The target is a DUF4164 domain-containing protein from Hyphomicrobiales.

Target sequence: MAGTRTLSEIEARIGIIQDNIRQLIEQATATSGAESEALVSDRIAQQTEELERLTHERDALAKKTS

Starting antibody Fv, numbered sequentially along each chain: VH: QVQLVQSGAEVKKPGSSVKVSCKASGGSISKYPISWVRQAPGQGLEWMGWIIKLIGYENYAQKFQGRVIITADESSNTAYMELNSLKSEDTAVYYCAKGALLYSGSGILPLRFALDIWGQGTMVTVSS VL: DIVLTQTPLSLPVSLGDQASISCRSSQSYVFSGGINLLHWYLQKPGQSPKLLIYKASDRASGVPDRFSGSGSGTDFTLKISRVEAEDLGVYFCSQGSRKLTYTFGAGTKLELK

Folding the sequences together gives this model.
């Protein structure tokens, strides 16, 4: 299914997810209500988990190519 | 088990800048909020700002907006606080502190975690 | 922005007394699931602040059970059932805001009579 990602591709995905998280943060500070906050917080947590996975993949790949 | 160790005391002249470092051991700082809090002699605690390096996001107290820059370097596991245009009223102990971060369900927002680990503090004295 | 008002600012006690410290927030702010976003710290003389209570009532690791936190909405209380010498110092409450900022109360100095 998926091929091996390059360091450049991983870093691009990291940037996109960071942008998504920043946008979710701005969205949360503009909204009100406990349910809206919880939903946005859940989305941020999910994106952060993926960001952690990608960061580990980046570090592992950078170690191989250094 | 994270520990935070700050750079040494500084004596500065008015109008200059100071950059205080906060090096973590026992774990990476990138996924945690790192706050900077200062305390003038005999005074209370004053929150300055925070950074979460992993997500590339920082926020500052209104009072310090435009004068403070908070950064972090993943490779050295070190956070920094730079305060510019120093005045005598900036004389204080500057602390870094790590927030507890919960990723499950309740997430980061609105950054309501407790500051569970504190550095030892850095005295910055601003005098002519 | 949120203002936290602590009372009293100075609390003289004898060892063994019960002590009670109040923190009132200018805004009610409760996170999803009823979580109160108010925390308590103790700063002993010459030391960095140390977390005591988080989420209004949860004791931090290593904190004796003579410390208890309570309250919700805008009114919060820290109680010490039997004051010991190591409890002396300045107590701060803190709260985060929807704008991703933090605020500390002015502090309450717990000191011997």
């Amino acid at each position: 299914m998926a091929g091996t990602r390059t360091l450049s591709e991983i870093e691009a995905r990291i940037g996109i997810i960071q942008d998504n998280i920043r946008q979710l943060i701005e969205q949360a500070t503009a909204t009100s209500g406990a349910e809206s906050e919880a939903l946005v917080s859940d989305r941020i947590a999910q994106q952060t988990e993926e960001l952690e996975r990608l960061t580990h993949e980046r570090d592992a790949l950078a170690k191989k190519t250094s | 088990q994270v520990q935070l160790v700050q750079s040494g005391a500084e004596v500065k002249k008015p109008g200059s800048s100071v950059k205080v470092s906060c090096k973590a051991s026992g774990g990476s700082i990138s996924k945690y909020p790192i706050s900077w809090v200062r305390q003038a002699p005999g005074q209370g605690l004053e929150w300055m700002g925070w950074i979460i390096k992993l997500i590339g996001y920082e926020n500052y107290a209104q009072k310090f907006q435009g004068r403070v820059i908070i950064t972090a370097d993943e490779s050295s596991n070190t956070a920094y606080m730079e305060l510019n245009s120093l005045k005598s009223e900036d004389t204080a102990v500057y602390y870094c502190a790590k927030g507890a971060l919960l990723y499950s369900g309740s997430g980061i927002l609105p950054l309501r975690f407790a500051l569970d680990i504190w550095g030892q503090g850095t005295m910055v004295t601003v005098s002519s | 922005d949120i203002v936290l008002t602590q009372t009293p600012l100075s609390l003289p006690v004898s060892l063994g007394d019960q002590a009670s410290i109040s923190c009132r927030s200018s805004q009610s702010y409760v996170f999803s699931g009823g979580i109160n976003l108010l925390h308590w710290y103790l700063q002993k003389p010459g030391q960095s602040p140390k977390l005591l209570i988080y989420k209004a009532s949860d004791r931090a690791s290593g904190v004796p059970d003579r410390f208890s936190g309570s309250g919700s909405g805008t009114d919060f209380t820290l109680k010490i059932s039997r004051v010991e010498a190591e409890d002396l110092g300045v107590y701060f409450c803190s709260q985060g805001s929807r704008k991703l900022t933090y605020t500390f109360g002015a502090g309450t100095k717990l000191e011997l009579k």

All structures here, and all gains, losses and ties in binding, are computed rather than measured.

With heavy K53Y/L54M and light F31Y in place, the binder is predicted to bind worse than the starting design. In CDR-H2, heavy Met54 keeps the leucine's backbone hydrogen bond to target Gln18 and its packing against target Leu51 and Glu52. Light Tyr31 lies against target Glu37, as the phenylalanine does, while heavy Tyr53 gives up the lysine's faint contact with target Gln18. Such small differences do not explain the decline. The starting sequence remains the working design.

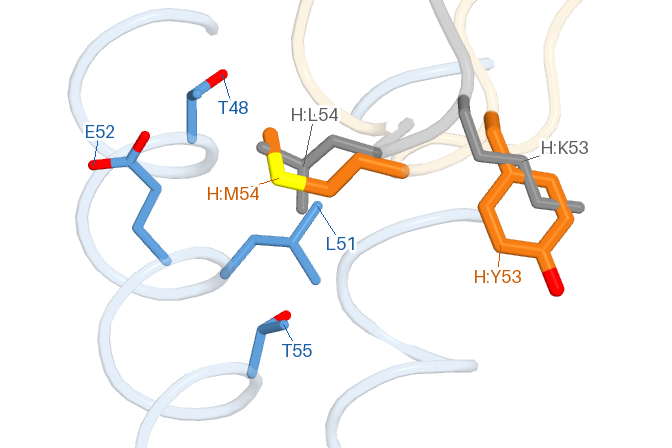
Heavy L54M and K53Y are shown with target Thr48, Leu51, Glu52 and Thr55, with old side chains in gray, new ones in orange and target residues in blue. Each close-up shows one of several predicted models, with close polar atoms joined by dashes; the discussion ignores those that don't recur across predictions.

Against the working design, heavy L54E/S106G is predicted to give a much poorer binder. No reliable pose emerges, so new contacts cannot be read. Glutamate at heavy 54 would put a negative charge beside target Leu51 and the acidic Glu52, a plausible mismatch. Heavy Ser106 has no stable contact to lose, though glycine could loosen CDR-H3.

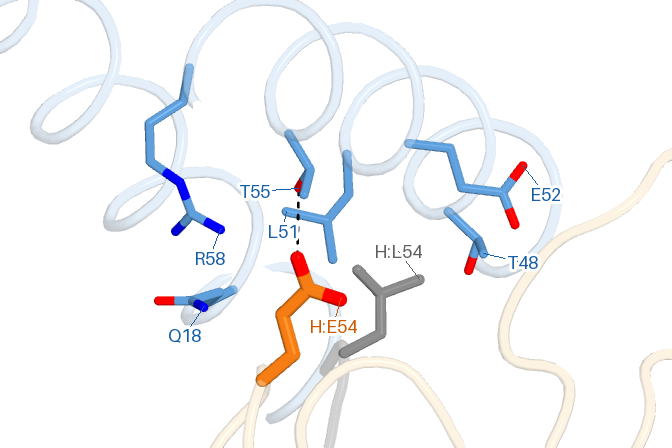
Heavy L54E is shown with target Gln18, Leu51, Glu52 and nearby residues.

Heavy L54A/L109D/R112N renders the binder far less sticky in the model, and its placement is again uncertain. Alanine shortens the side chain that meets target Leu51, aspartate puts a charge where heavy Leu109 rests against target Ala28, and asparagine cannot replace the salt bridge from heavy Arg112 to target Glu37. Any of these could contribute.

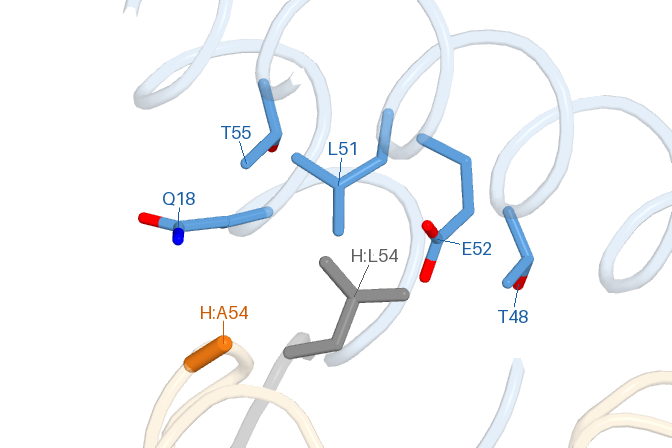
Heavy L54A is shown with target Gln18, Leu51, Glu52 and nearby residues.

If light F31S is made, the binder is expected to bind about equally well. The small serine in CDR-L1 only grazes target Glu37, and light Arg98 loses its salt bridge to that residue. Neighboring light Ser32 now packs against the glutamate, which may compensate. The aromatic ring seems dispensable in this background, but the working design stays as it is.

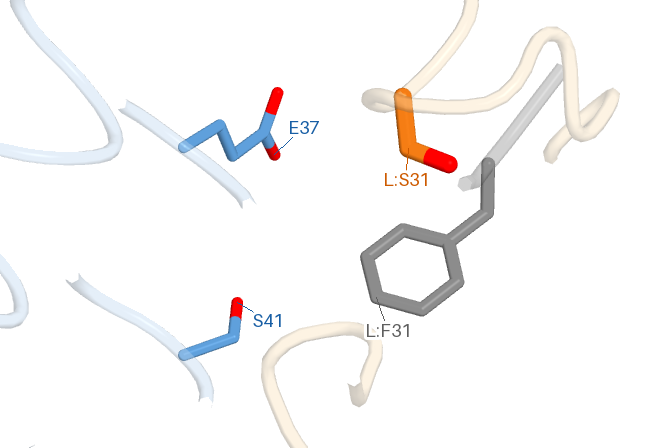
Light F31S is shown with target Glu37 and Ser41.

The set of heavy G56S/Y57Q and light Y29K is predicted to underperform the working design. Heavy Ser56 lacks the glycine's backbone hydrogen bond to target Arg22. Heavy Gln57 still lies against that arginine but loses the tyrosine's packing with target Ile25 and hydrogen bond to target Glu26. Light Lys29, despite its complementary charge, does not take over the tyrosine's hydrogen bond and packing with target Glu37. The pose shifts, and the salt bridge from heavy Glu74 to target Arg58 is among the further losses.

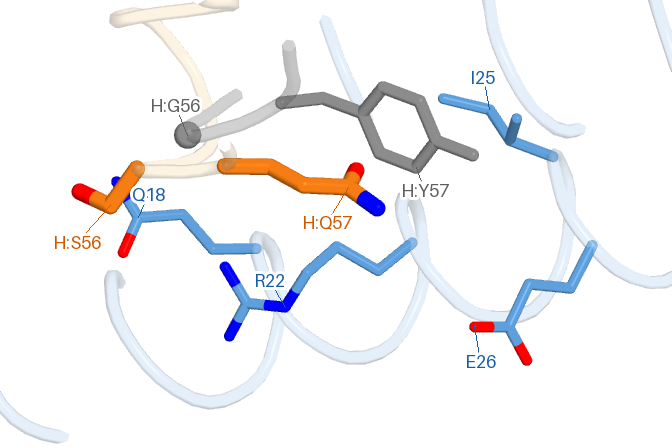
Heavy Y57Q and G56S are shown with target Gln18, Arg22, Ile25 and Glu26.

With heavy Y103H in place, predicted binding is about the same. The smaller, more polar histidine in CDR-H3 does not keep the tyrosine's packing against target Thr48, and the salt bridge between heavy Lys31 and target Glu52 also disappears. Neither contact appears essential, and the variant is not adopted.

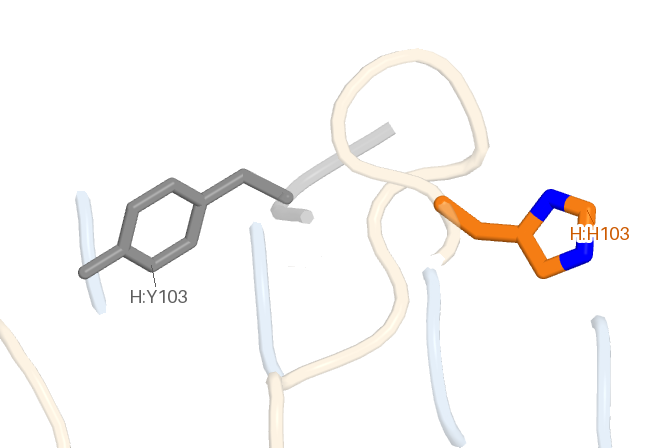
Heavy Y103H is shown with the old binder laid onto the new pose and no target residue close enough to draw.

Against the working design, heavy A100S with light N36T/G96D is predicted to give a better binder. None of these positions has a stable target contact before or after. Elsewhere, heavy Ile55 gains packing against target Leu51, and heavy Pro110 against target Ser41 and Ile44. Polar contacts are given up: heavy Lys31 with target Glu52, the heavy Ile55 backbone with target Arg22, and heavy Tyr57 with target Glu26. The substitutions may reseat the loops in favor of nonpolar packing, though none can be credited alone. All three enter the working design.

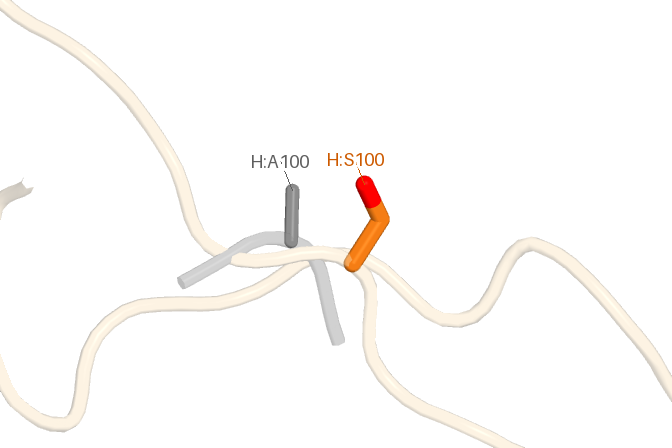
Heavy A100S is shown with no target residue close enough to draw.

Heavy I52Y renders the binder stickier in the model. The isoleucine has no lasting contact with the target, whereas the longer tyrosine just reaches target Thr48. Meanwhile heavy Arg112 loses its salt bridge to target Glu37. So light a touch hardly explains the gain, and the ring may also help support CDR-H2. The substitution is carried forward.

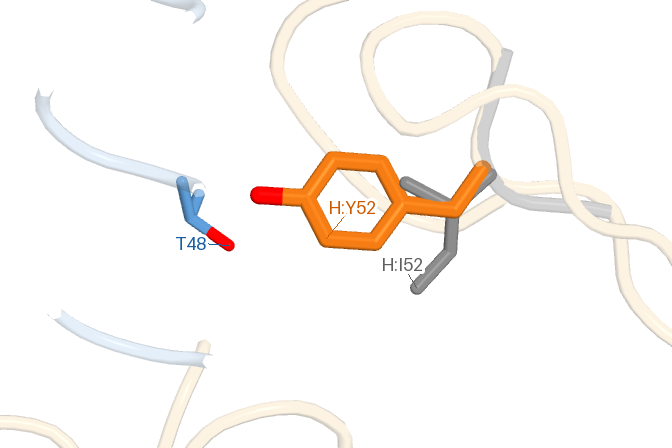
Heavy I52Y is shown with target Thr48.

If heavy Y32H is made, the binder is expected to bind about as well as before. Neither tyrosine nor histidine at this CDR-H1 position engages the target consistently, which fits the neutral outcome. The working design is unchanged.

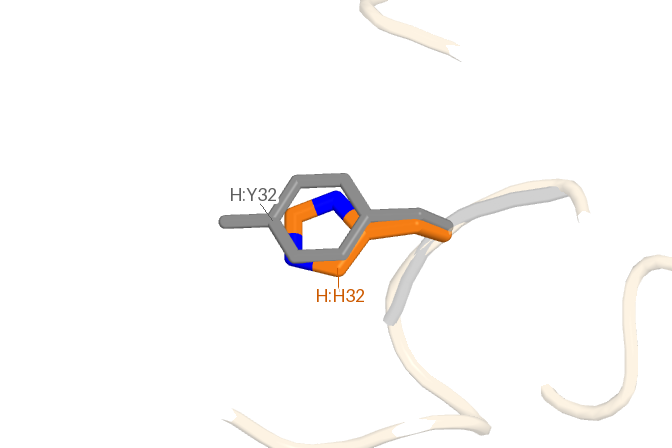
Heavy Y32H is shown with no target residue close enough to draw.

The pair of heavy Y32H and light Y102I is predicted to outperform the working design. Neither position holds a stable target contact with either side chain, yet heavy Glu58 gains a salt bridge to target Arg22, and light Phe31 extends its packing to target Ser41. Since heavy Y32H alone is neutral, the gain points to light Y102I, by itself or together with the histidine. A change at the base of CDR-L3 could adjust how the loops of the two chains sit together. Both substitutions join the working design.

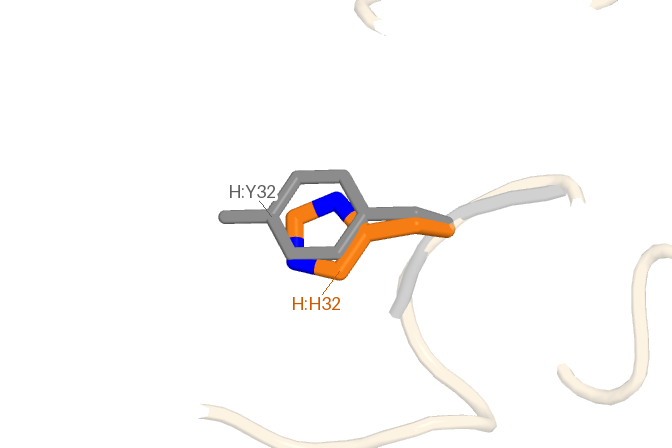
Heavy Y32H, from the variant that also carries light Y102I, is shown with no target residue close enough to draw.

With heavy K53Q/Y57W and light F31Y in place, the binder is predicted to bind far worse. Heavy Gln53 brushes target Gln18 as the lysine does, and heavy Trp57 keeps the packing against target Arg22 and Ile25. Light Tyr31 retains target Glu37 but loses Ser41. Heavy Glu58 parts from target Arg22, heavy Ile55 from target Thr48, and light Tyr29 stops packing against target Glu37. The larger aromatic side chains may displace their neighbors, and new contacts, including a salt bridge from heavy Lys31 to target Asp59, do not compensate.

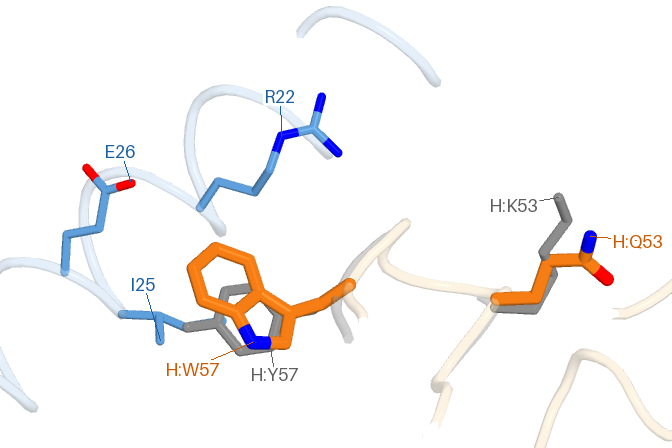
Heavy Y57W and K53Q are shown with target Arg22, Ile25 and Glu26.

Against the working design, heavy Y52D/L54M/G56P is predicted to leave a much poorer binder. The model cannot settle on a pose. Aspartate replaces the ring near target Thr48 with a charge, and methionine replaces the leucine against target Leu51. Proline restricts the backbone and has no amide hydrogen, at a position where glycine's backbone hydrogen-bonds to target Arg22. Together they may distort CDR-H2.

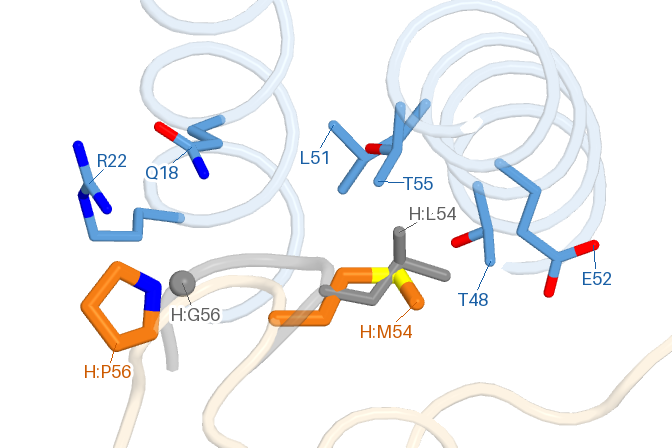
Heavy L54M and G56P are shown with target Gln18, Arg22, Leu51, Glu52 and nearby residues.

Heavy L54F/E58Q/L109I renders the binder far less sticky in the model. Heavy Phe54 keeps the leucine's contacts and adds target Thr55, but adjacent heavy Ile55 loses target Thr48 and Leu51, perhaps because the ring crowds it out. Uncharged heavy Gln58 gives up the salt bridge to target Arg22, and heavy Ile109 loses a marginal contact with target Ser41. The salt bridge from heavy Glu74 to target Arg58 also opens. More contact at one position can thus accompany a poorer interface overall.

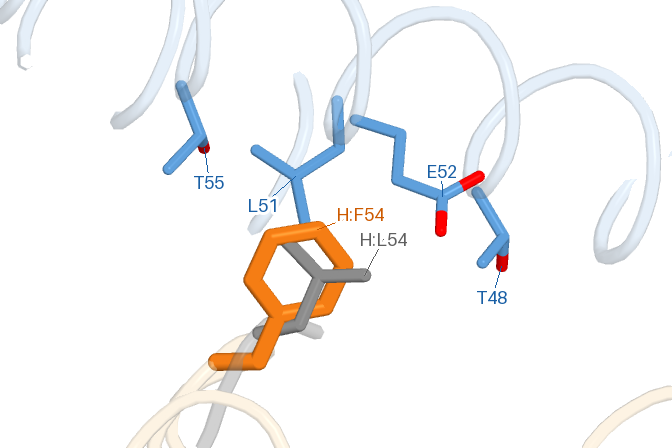
Heavy L54F is shown with target Thr48, Leu51, Glu52 and Thr55.

If heavy S104T and light Y29L are made, the binder is expected to bind much worse. Heavy 104 has no stable target contact either way. Light Leu29 lacks both ring and hydroxyl, and loses the tyrosine's packing and hydrogen bond with target Glu37, which makes it the likelier cause. Light Lys99 gains a backbone hydrogen bond to that glutamate, but heavy Glu58 separates from target Arg22, and light Arg98 from target Ser32.

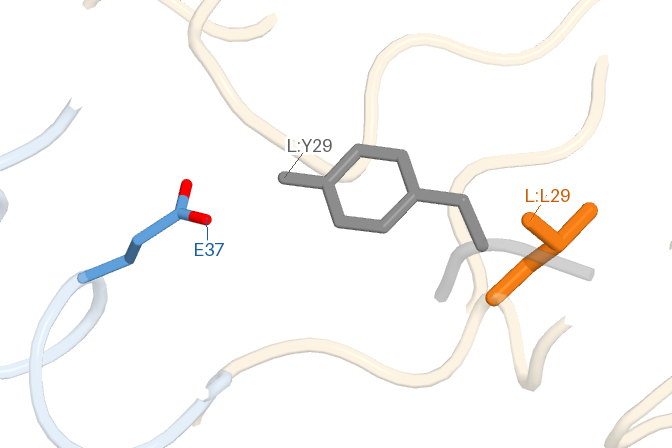
Light Y29L is shown with target Glu37.

The set of heavy Y52K and light Y29F/G33N is predicted to underperform the working design. Light Phe29 keeps a ring yet has no lasting contact with target Glu37, suggesting that the tyrosine's hydroxyl helps hold it there. Heavy Lys52 loses the light touch on target Thr48, and light 33 stays clear of the target. Heavy Tyr57 and Glu58 both release target Arg22, and light Phe31 leaves target Ser41, so the losses extend beyond any one substitution.

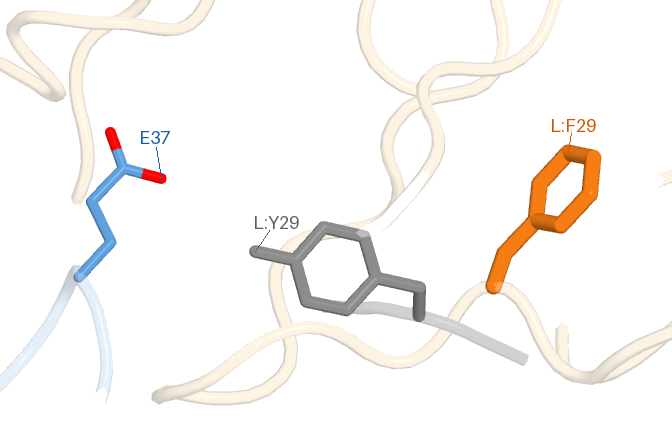
Light Y29F is shown with target Glu37.

With heavy L54Q/I55V and light F31L in place, the binder is predicted to bind far worse. Polar heavy Gln54 keeps the backbone hydrogen bond to target Gln18 but trades target Leu51 and Glu52 for Thr55. The shorter heavy Val55 holds target Ile21 and Leu51 but no longer reaches Thr48. Light Leu31 loses target Ser41 and only skims Glu37. Heavy Ile108 gains packing against target Ala45 and Glu49, but the thinner nonpolar contact in CDR-H2 and the lost salt bridge from heavy Glu58 to target Arg22 plausibly outweigh it.

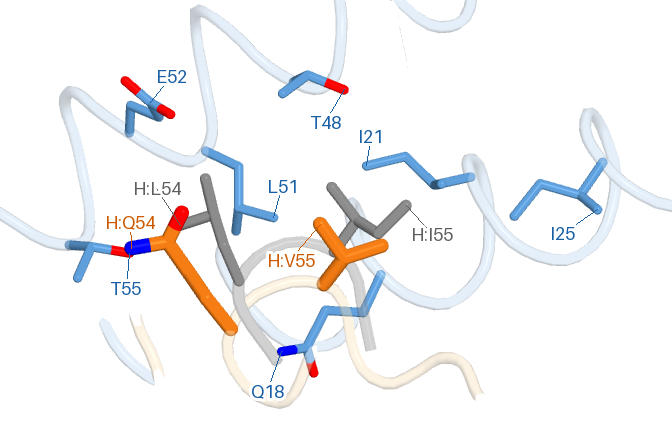
Heavy L54Q and I55V are shown with target Gln18, Ile21, Thr48, Leu51, Thr55 and nearby residues.

The best design overall carries heavy Y32H/I52Y/A100S and light N36T/G96D/Y102I. It is predicted to bind far better than the starting design, and its interface is modelled with confidence.

Final sequence: VH: QVQLVQSGAEVKKPGSSVKVSCKASGGSISKHPISWVRQAPGQGLEWMGWIYKLIGYENYAQKFQGRVIITADESSNTAYMELNSLKSEDTAVYYCAKGSLLYSGSGILPLRFALDIWGQGTMVTVSS VL: DIVLTQTPLSLPVSLGDQASISCRSSQSYVFSGGITLLHWYLQKPGQSPKLLIYKASDRASGVPDRFSGSGSGTDFTLKISRVEAEDLGVYFCSQDSRKLTITFGAGTKLELK

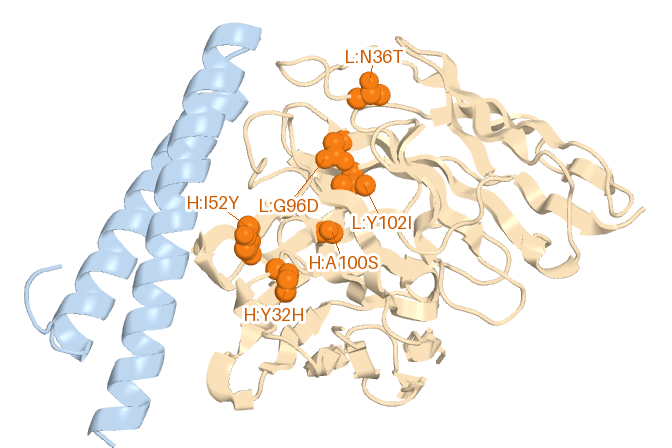
The final complex is shown with the target in pale blue, the binder in pale orange and the side chains that differ from the start as orange spheres.

The predictions favor a binder that covers the nonpolar surface of the target's helices and anchors the charged residues around it. CDR-H2 carries much of this interface. It suits medium-sized aliphatic side chains at heavy Leu54 and Ile55, which together cover target Ile21, Thr48, Leu51 and Glu52. Heavy Gly56, Tyr57 and Glu58 meet target Arg22 with a backbone hydrogen bond, an aromatic ring and a negative charge. In CDR-H3, nonpolar heavy Pro110 lies against target Ile44 and Ala45, and heavy Leu111 against target Ile25, while heavy Glu74 in the framework pairs with target Arg58.

The light chain centers on target Glu37, where the predictions favor a hydrogen-bonding ring at light Tyr29, accompanied by light Phe31 and the positive charge of light Arg98. Light Leu100 adds packing against target Thr29.

The predictions argue against replacing heavy Leu54, Gly56 or Tyr57, or light Tyr29, although each was changed only alongside other positions. They tolerate serine at light 31 and histidine at heavy 103 in the starting background. The modelled gains come from keeping the main contact residues and changing positions that touch the target little or not at all, such as heavy 52 and light 102, probably because these help position the loops that do.